# Substitutions in a nanobody against a fungal DUF423 protein

The nanobody covered a surface formed by two stretches of a fungal DUF423-domain-containing protein. Each combined helix and loop, with hydrophobic side chains lying beside polar and charged ones. All structures and outcomes described here were computed, and none was measured experimentally.

Target sequence: MASPFWLTGTLLGASSVAFGAFGAHGLKSRGLAPEKIASWQTAAHYQLVHSVALLVAEQAAPKNVWAKSLFTAGITMFSGSIYLLTLDGQTFKPLGPVTPVGGLCLIAGWLALAFGSRGRVVGL

Starting nanobody: QLQLVESGGGLVQPGGSLRLSCAASGFGFDYYSMAWVRQPHGKGLEYIATISAFGLTTWYSDSVKGRFTISRDNAKNTLYLQMNSLKPEDTAMYYCARLEEYDDEIEIDYKGQGTQVTVSS

This is the structural model for those sequences.
């Protein structure tokens, strides 16, 4: 059975490709403003990049729960809030502050990976 | 081709009711917040009501709160304004407007041609 973080990382990676395609084709064909499409694409890009970071952390630093948790939470908050704000900005307006908090979680995830478990020692 | 076409205006007595409709085409209606705005003769535009893209959140100006109801049917790409207990002060040209959000502000980016509502004895 794949670990929960491995499954999460692969599913977030796959769905980020689908969301990016929707922004490039679905939202564009519906006439959304280029600025909103650009924000959506940033959300999809960050989701993809950090899903890969999550997979790397799972393989190279499997005991670094902080890095894995911060990446997962950061993706959910950063990209998830942008998706909802793009779809219905008036209804989801309270999620505006969630985006930068999600970004801080992603930054903290990288720092936790850098200063926490450094990966496996090869040849020891 | 982006279009907003208002209808349902007319002459009505004080205390009467009207239902305005706005047919939208040429864009993804269900992805945009919408508004009704009005312009009394010789005056500026006044926001009356707004509705979010999913229809879950609405706003009303104090001058119409409790008397007007904004709604939308995303399956028919149609925006509605039910106007009850009409007053002579409600006499104006009423416009359907598409809203766009810029830096925490909501602004009109497209407005229809309007429909006249006249409330007079």
């Amino acid at each position: 059975m794949a670990s929960p973080f491995w499954l999460t990382g692969t599913l977030l990676g796959a769905s980020s490709v689908a969301f990016g395609a929707f922004g490039a084709h679905g939202l564009k064909s519906r006439g959304l403003a280029p600025e909103k499409i650009a924000s959506w694409q940033t959300a999809a890009h960050y989701q993809l990049v950090h899903s890969v970071a999550l997979l790397v952390a799972e393989q190279a630093a499997p005991k670094n729960v902080w890095a894995k948790s911060l990446f997962t939470a950061g993706i959910t908050m950063f990209s998830g809030s942008i998706y909802l704000l793009t779809l219905d900005g008036q209804t989801f307006k309270p999620l505006g502050p969630v985006t930068p908090v999600g970004g801080l979680c992603l930054i903290a995830g990288w720092l936790a990976l850098a200063f926490g478990s450094r990966g496996r020692v090869v040849g020891l | 081709q982006l279009q907003l076409v208002e209808s349902g205006g007319g002459l009505v007595q004080p205390g009467g009711s009207l239902r305005l409709s706005c047919a939208a085409s040429g864009f993804g209606f269900d992805y945009y917040s919408m508004a009704w705005v009005r312009q009394p003769h010789g005056k500026g535009l006044e926001y009356i009501a707004t509705i979010s893209a999913f229809g879950l959140t609405t706003w009303y100006s104090d001058s119409v709160k409790g008397r007007f109801t904004i709604s939308r049917d995303n399956a028919k790409n149609t925006l509605y304004l039910q106007m009850n207990s009409l007053k002579p002060e409600d006499t104006a040209m009423y416009y359907c407007a598409r809203l766009e959000e810029y830096d925490d502000e909501i602004e009109i980016d497209y407005k229809g041609q309007g429909t006249q509502v006249t409330v007079s004895s």

Residues are numbered sequentially along each chain, without an antibody numbering scheme. In the starting model, the nanobody's first binding loop lay against target Leu27, Arg30, Gly31, Leu32 and Leu87, while its second covered target Leu87 through Phe92. Every substitution was made in the running best nanobody, initially the starting design.

## Round 1: Ile51Gln

Binder Ile51, which only grazed target Gln90, became glutamine. The substitution was predicted to be severely damaging, and no reliable pose emerged. This position usually faces into a nanobody's core, so a polar side chain may have unsettled the second loop.

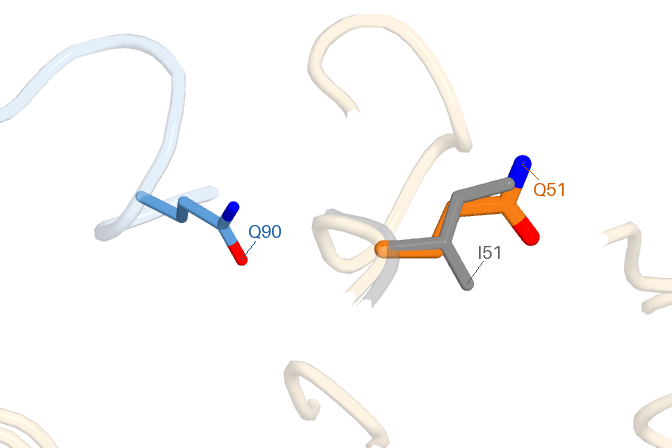
Ile51Gln near target Gln90, with the old side chain gray, the new one orange and target residues blue. Throughout, dashed lines are the polar contacts of just the one model drawn; the text follows the consensus of the predictions, so the two can differ.

## Round 2: Ile51His

Histidine next replaced the same isoleucine at the fringe of target Gln90. Severe damage was again predicted, with the binding mode unresolved. Both results suggested that Ile51 mattered as hydrophobic support for the loop.

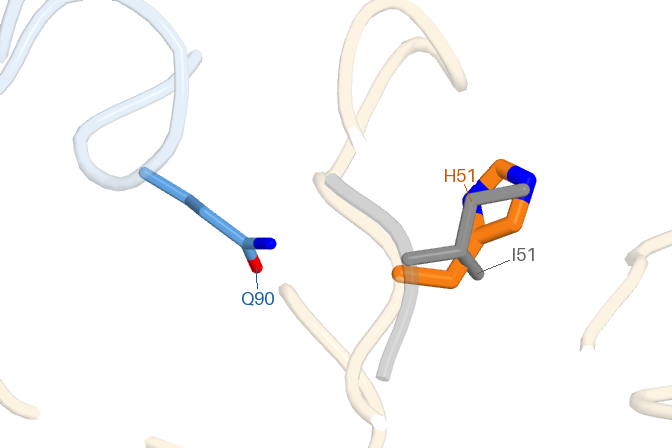
Ile51His beside target Gln90.

## Round 3: Gly28Asp and Phe54Trp

Aspartate replaced binder Gly28, whose backbone hydrogen-bonded to that of target Arg30, and tryptophan replaced Phe54, which rested against target Leu87, Asp88 and Phe92. The pair was predicted to be damaging and gave no dependable pose. The backbone bond may have needed glycine's flexibility, but neither substitution was tested alone.

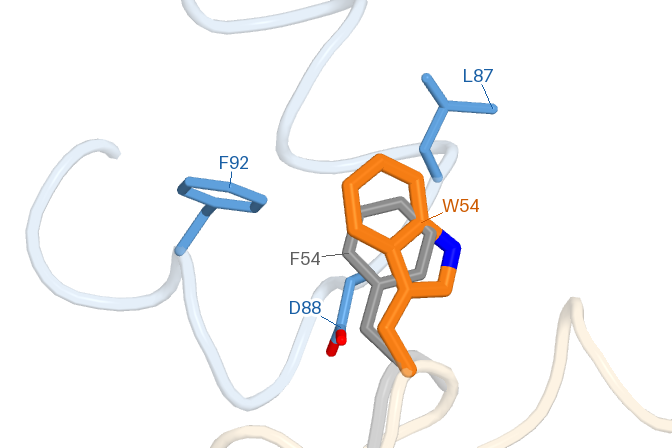
Phe54Trp with target Leu87, Asp88 and Phe92.

## Round 4: Thr50Leu

Binder Thr50, a hydrogen-bond partner of target Gln90, became leucine. This was predicted to be tolerated, without displacing the running best. Leu50 made no stable contact, and binder Ser33 lost its bond and Ser52 its packing with Gln90. Binder Ile106 now leaned on that glutamine, perhaps compensating.

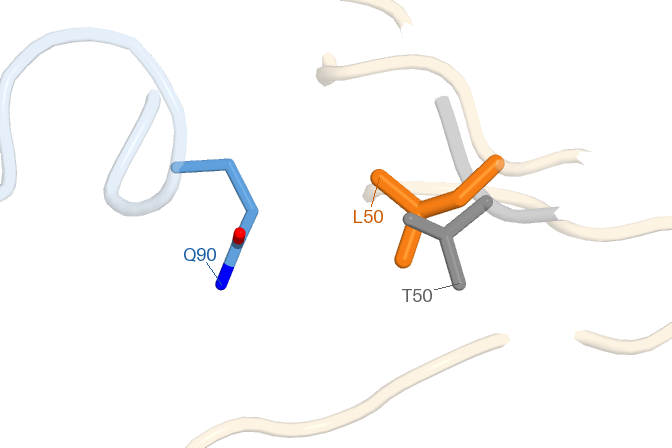
Thr50Leu near target Gln90.

## Round 5: Leu56His

Binder Leu56 lay against target Thr91 and was changed to histidine. The prediction was strongly damaging, and the nanobody could not be placed with confidence. A polar ring probably suited the threonine's methyl group less well than leucine did.

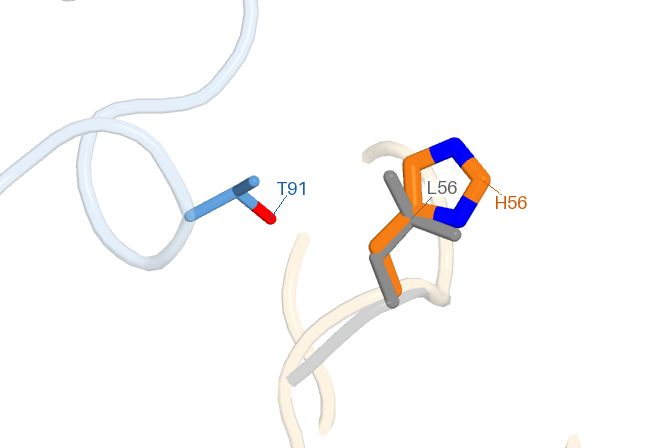
Leu56His beside target Thr91.

## Round 6: Ser52Thr

Threonine replaced binder Ser52, which hydrogen-bonded to target Asp88 and Thr91 and sat against Gln90. It was predicted to be damaging, leaving the pose uncertain. Since the hydroxyl remained, the added methyl group may have crowded a tight site.

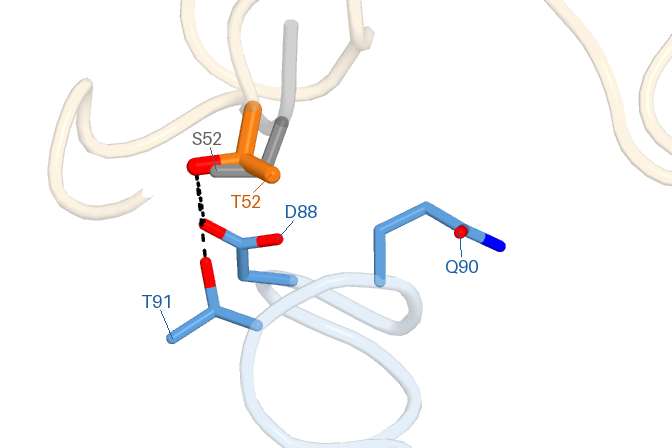
Ser52Thr among target Asp88, Gln90 and Thr91.

## Round 7: Tyr31Gln

Binder Tyr31, nestled among target Leu27, Arg30, Leu32 and Leu87, became glutamine. This exchange was predicted to be highly damaging, and no trustworthy complex resulted. A flexible amide was probably a poor replacement for a broad ring on this leucine-rich patch.

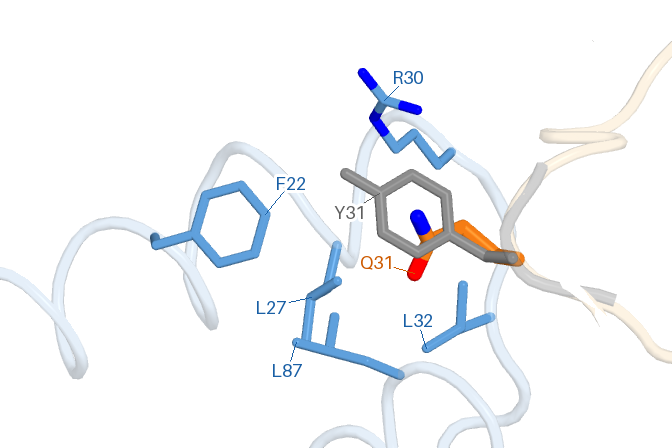
Tyr31Gln with target Phe22, Leu27, Arg30, Leu32 and Leu87.

## Round 8: Ser52Glu

Glutamate took the place of binder Ser52, the bridge between target Asp88 and Thr91. It was predicted to be severely damaging. No reliable pose was available, but extra bulk and a negative charge beside Asp88 were plausible causes. The starting design remained the running best.

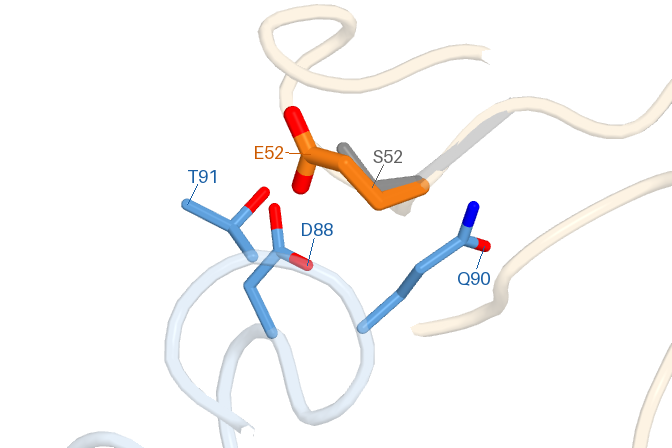
Ser52Glu laid onto the earlier design's pose, with target Asp88, Gln90 and Thr91.

## Round 9: Ile106Leu

In the third binding loop, Ile106 had no consistent target contact and was changed to leucine. The substitution was predicted to be advantageous and entered the running best. Leu106 packed against target Gln90, and binder Asp104 gained a backbone hydrogen bond with target Lys93, although binder Tyr32 lost its packing against target Leu32. Branching farther from the backbone may have let leucine fit the glutamine better.

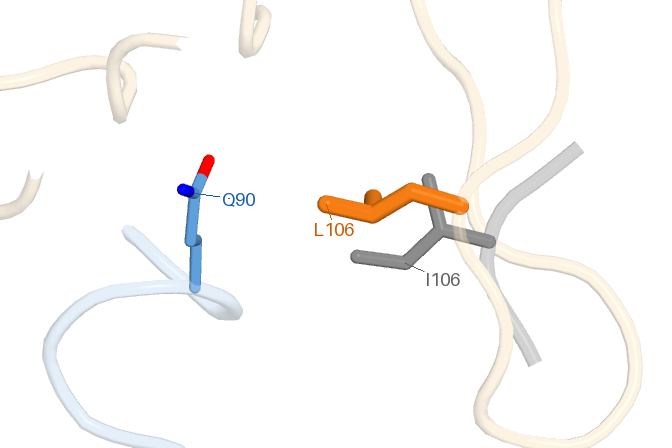
Ile106Leu beside target Gln90.

## Round 10: Asp104Glu

Binder Asp104, with its backbone bond to target Lys93, was lengthened to glutamate. Predicted to be tolerated, the change was not kept. Glu104 only brushed the lysine, suggesting that the bond contributed little.

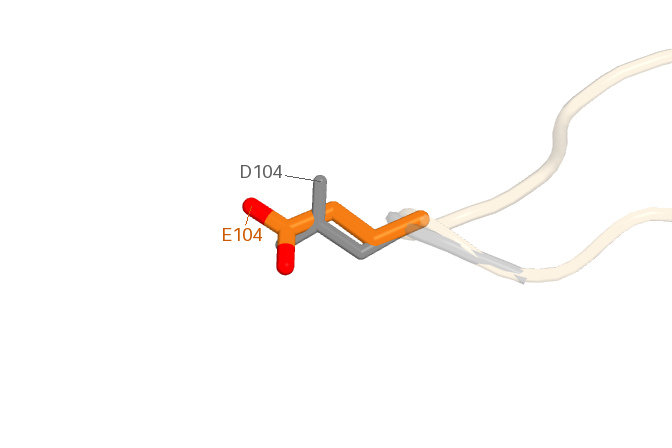
Asp104Glu, with no target residue close enough to be drawn.

## Round 11: Tyr31Phe and Phe54Trp

Binder Tyr31, on the target's leucine-rich patch, became phenylalanine, while Phe54, against target Leu87, Asp88 and Phe92, became tryptophan. Together they were predicted to be advantageous, and both were carried forward.

Phe31 kept the tyrosine's partners and added target Phe22. Trp54 retained the earlier packing and backbone hydrogen bond with target Asp88. A less polar ring at 31, a larger ring at 54, or both may have helped. The result also cast suspicion on Gly28Asp in round 3, although the backgrounds differed.

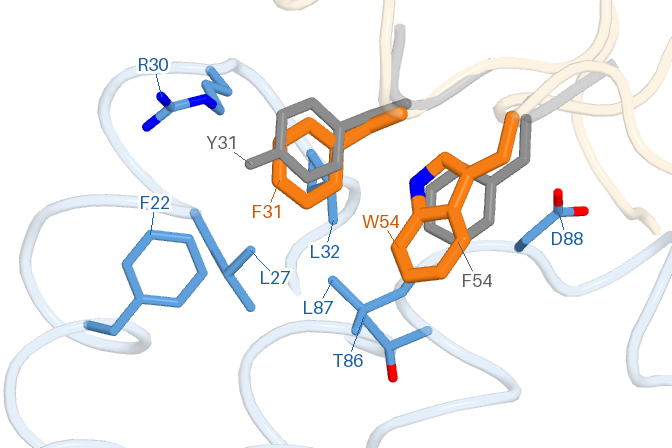
Tyr31Phe and Phe54Trp with target Phe22, Leu27, Arg30, Leu32, Leu87 and Asp88.

## Round 12: Thr50His and Trp54Tyr

Histidine replaced binder Thr50, bonded to target Gln90, and tyrosine replaced Trp54 over target Leu87, Asp88 and Phe92. The combination was predicted to be very damaging, with no settled pose. Crowding at 50 or an ill-placed hydroxyl at 54 could have been responsible.

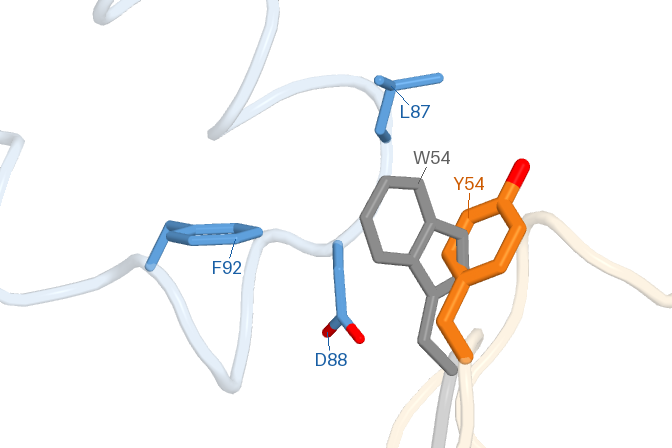
Trp54Tyr with target Leu87, Asp88 and Phe92.

## Round 13: Phe27Tyr

Binder Phe27, in glancing contact with target Arg30, became tyrosine. The added hydroxyl was predicted to be tolerated, and the running best stood. Tyr27 remained just as peripheral, which probably explained the lack of effect.

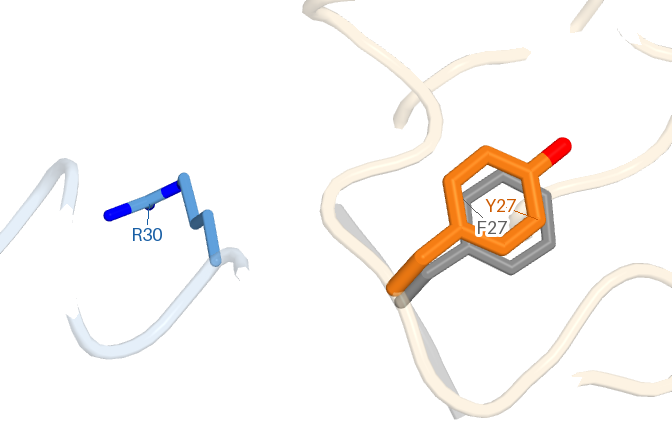
Phe27Tyr near target Arg30.

## Round 14: Tyr32Phe

Phenylalanine replaced binder Tyr32, which hydrogen-bonded to the backbone of target Gly31. This substitution was predicted to be advantageous and joined the running best. Phe32 gave up the bond and lay against target Gly31 and Leu32. Close nonpolar contact was apparently worth more than a bond that required the hydroxyl to shed water.

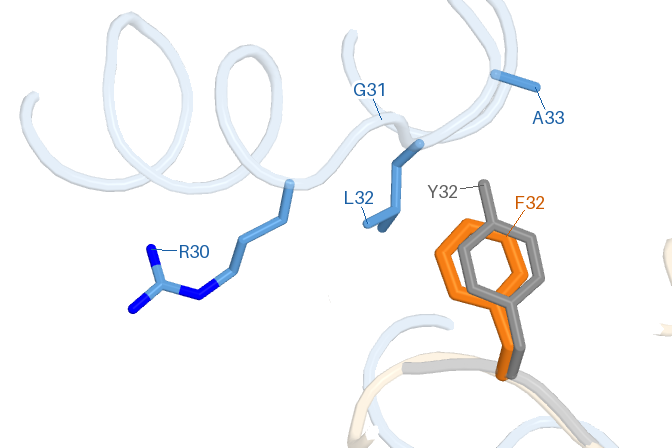
Tyr32Phe with target Arg30, Gly31, Leu32 and Ala33.

## Round 15: Trp54Asn

Binder Trp54, spanning target Leu87, Asp88 and Phe92, became asparagine. A strongly damaging effect was predicted. Asn54 kept its contacts with target Asp88, to which binder Ala53 gained a backbone bond, but no longer reached Leu87 or Phe92. A small polar amide probably suited these hydrophobic neighbors poorly.

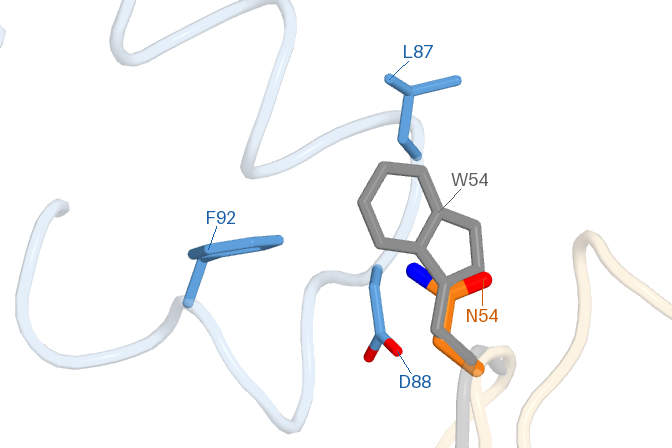
Trp54Asn with target Leu87, Asp88 and Phe92.

## Round 16: Asp30Phe and Leu106Asp

Binder Asp30, which skimmed target Leu87, became phenylalanine, and Leu106, packed against target Gln90, became aspartate. The pair was predicted to be severely damaging. Both new residues made only marginal contact, and binder Ser52 lost a backbone hydrogen bond that it had by then formed with Gln90. Trading packing for charge at 106 was a likely cause, though not an isolated one.

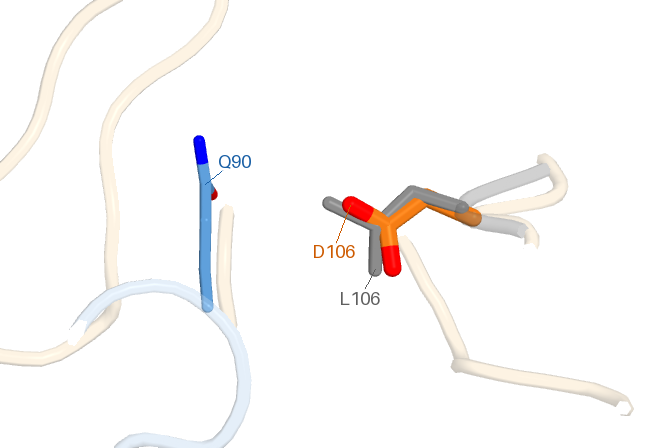
Leu106Asp beside target Gln90.

## Round 17: Ser33Asp and Trp54Leu

Aspartate replaced binder Ser33, hydrogen-bonded to target Gln90, and leucine replaced Trp54 on target Leu87, Asp88 and Phe92. These substitutions were predicted to be tolerated but were not retained.

Asp33 sat near the like charge of target Asp88, Leu54 contacted only Asp88, and binder Thr50 and Ser52 lost their interactions with target Gln90. The contacts did not explain the neutral outcome. Leucine may have preserved hydrophobic character that asparagine lacked.

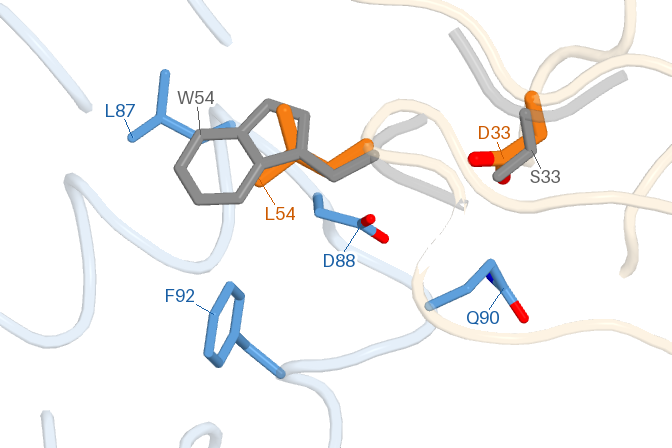
Trp54Leu and Ser33Asp with target Leu87, Asp88, Gln90 and Phe92.

## Round 18: Ser52Gln

Binder Ser52, now hydrogen-bonded with target Asp88, Gln90 and Thr91, became glutamine. The change was predicted to be highly damaging and yielded no credible pose. Because glutamine is uncharged, size appeared to be the problem common to all the replacements here.

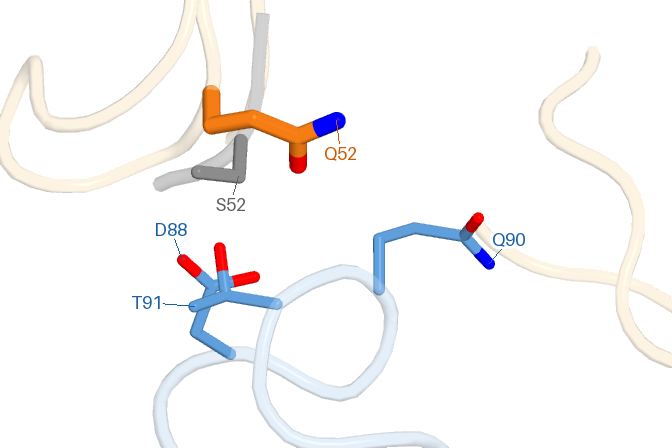
Ser52Gln among target Asp88, Gln90 and Thr91.

## Ile106Leu, Tyr31Phe, Phe54Trp and Tyr32Phe together

The best design overall carried these four substitutions. It was predicted to be far better than the start, and its interface was modelled with confidence.

Final nanobody: QLQLVESGGGLVQPGGSLRLSCAASGFGFDFFSMAWVRQPHGKGLEYIATISAWGLTTWYSDSVKGRFTISRDNAKNTLYLQMNSLKPEDTAMYYCARLEEYDDELEIDYKGQGTQVTVSS

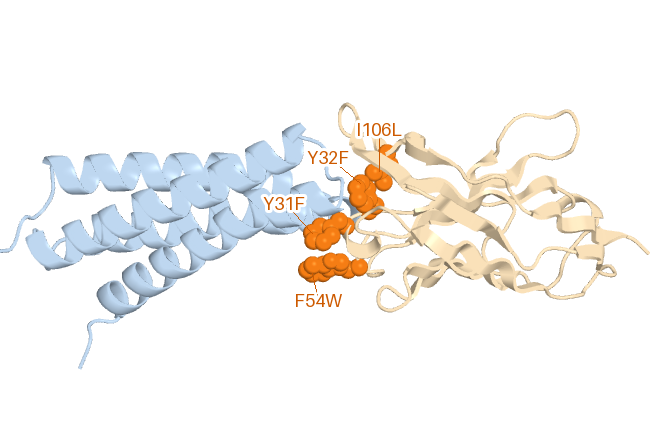
The final complex, with the target pale blue, the binder pale orange and side chains that differ from the start as orange spheres.

## What the target wanted from a binder

The predictions favored nonpolar rings at binder positions 31 and 32, covering the target's leucine-rich patch and adjoining loop. They also favored a hydrophobic residue at 54 near target Leu87 and Phe92, and leucines at 56 and 106 against target Thr91 and Gln90, respectively. Tryptophan occupied 54 in the best design, although its separate advantage was never established.

At the polar center, the models preferred a small serine at binder position 52, bonded to target Asp88, Gln90 and Thr91, with Ile51 as its likely support. The final interface also retained the backbone bond from binder Gly28 to target Arg30 and a salt bridge from binder Glu100 to target Lys36.

Binder positions 27 and 104 accepted conservative changes, and 50 accepted leucine. The predictions argued against enlarging Ser52, against polar replacements for the side chains at 31, 51, 54 and 56 and, less certainly, against aspartate at 28 or 106.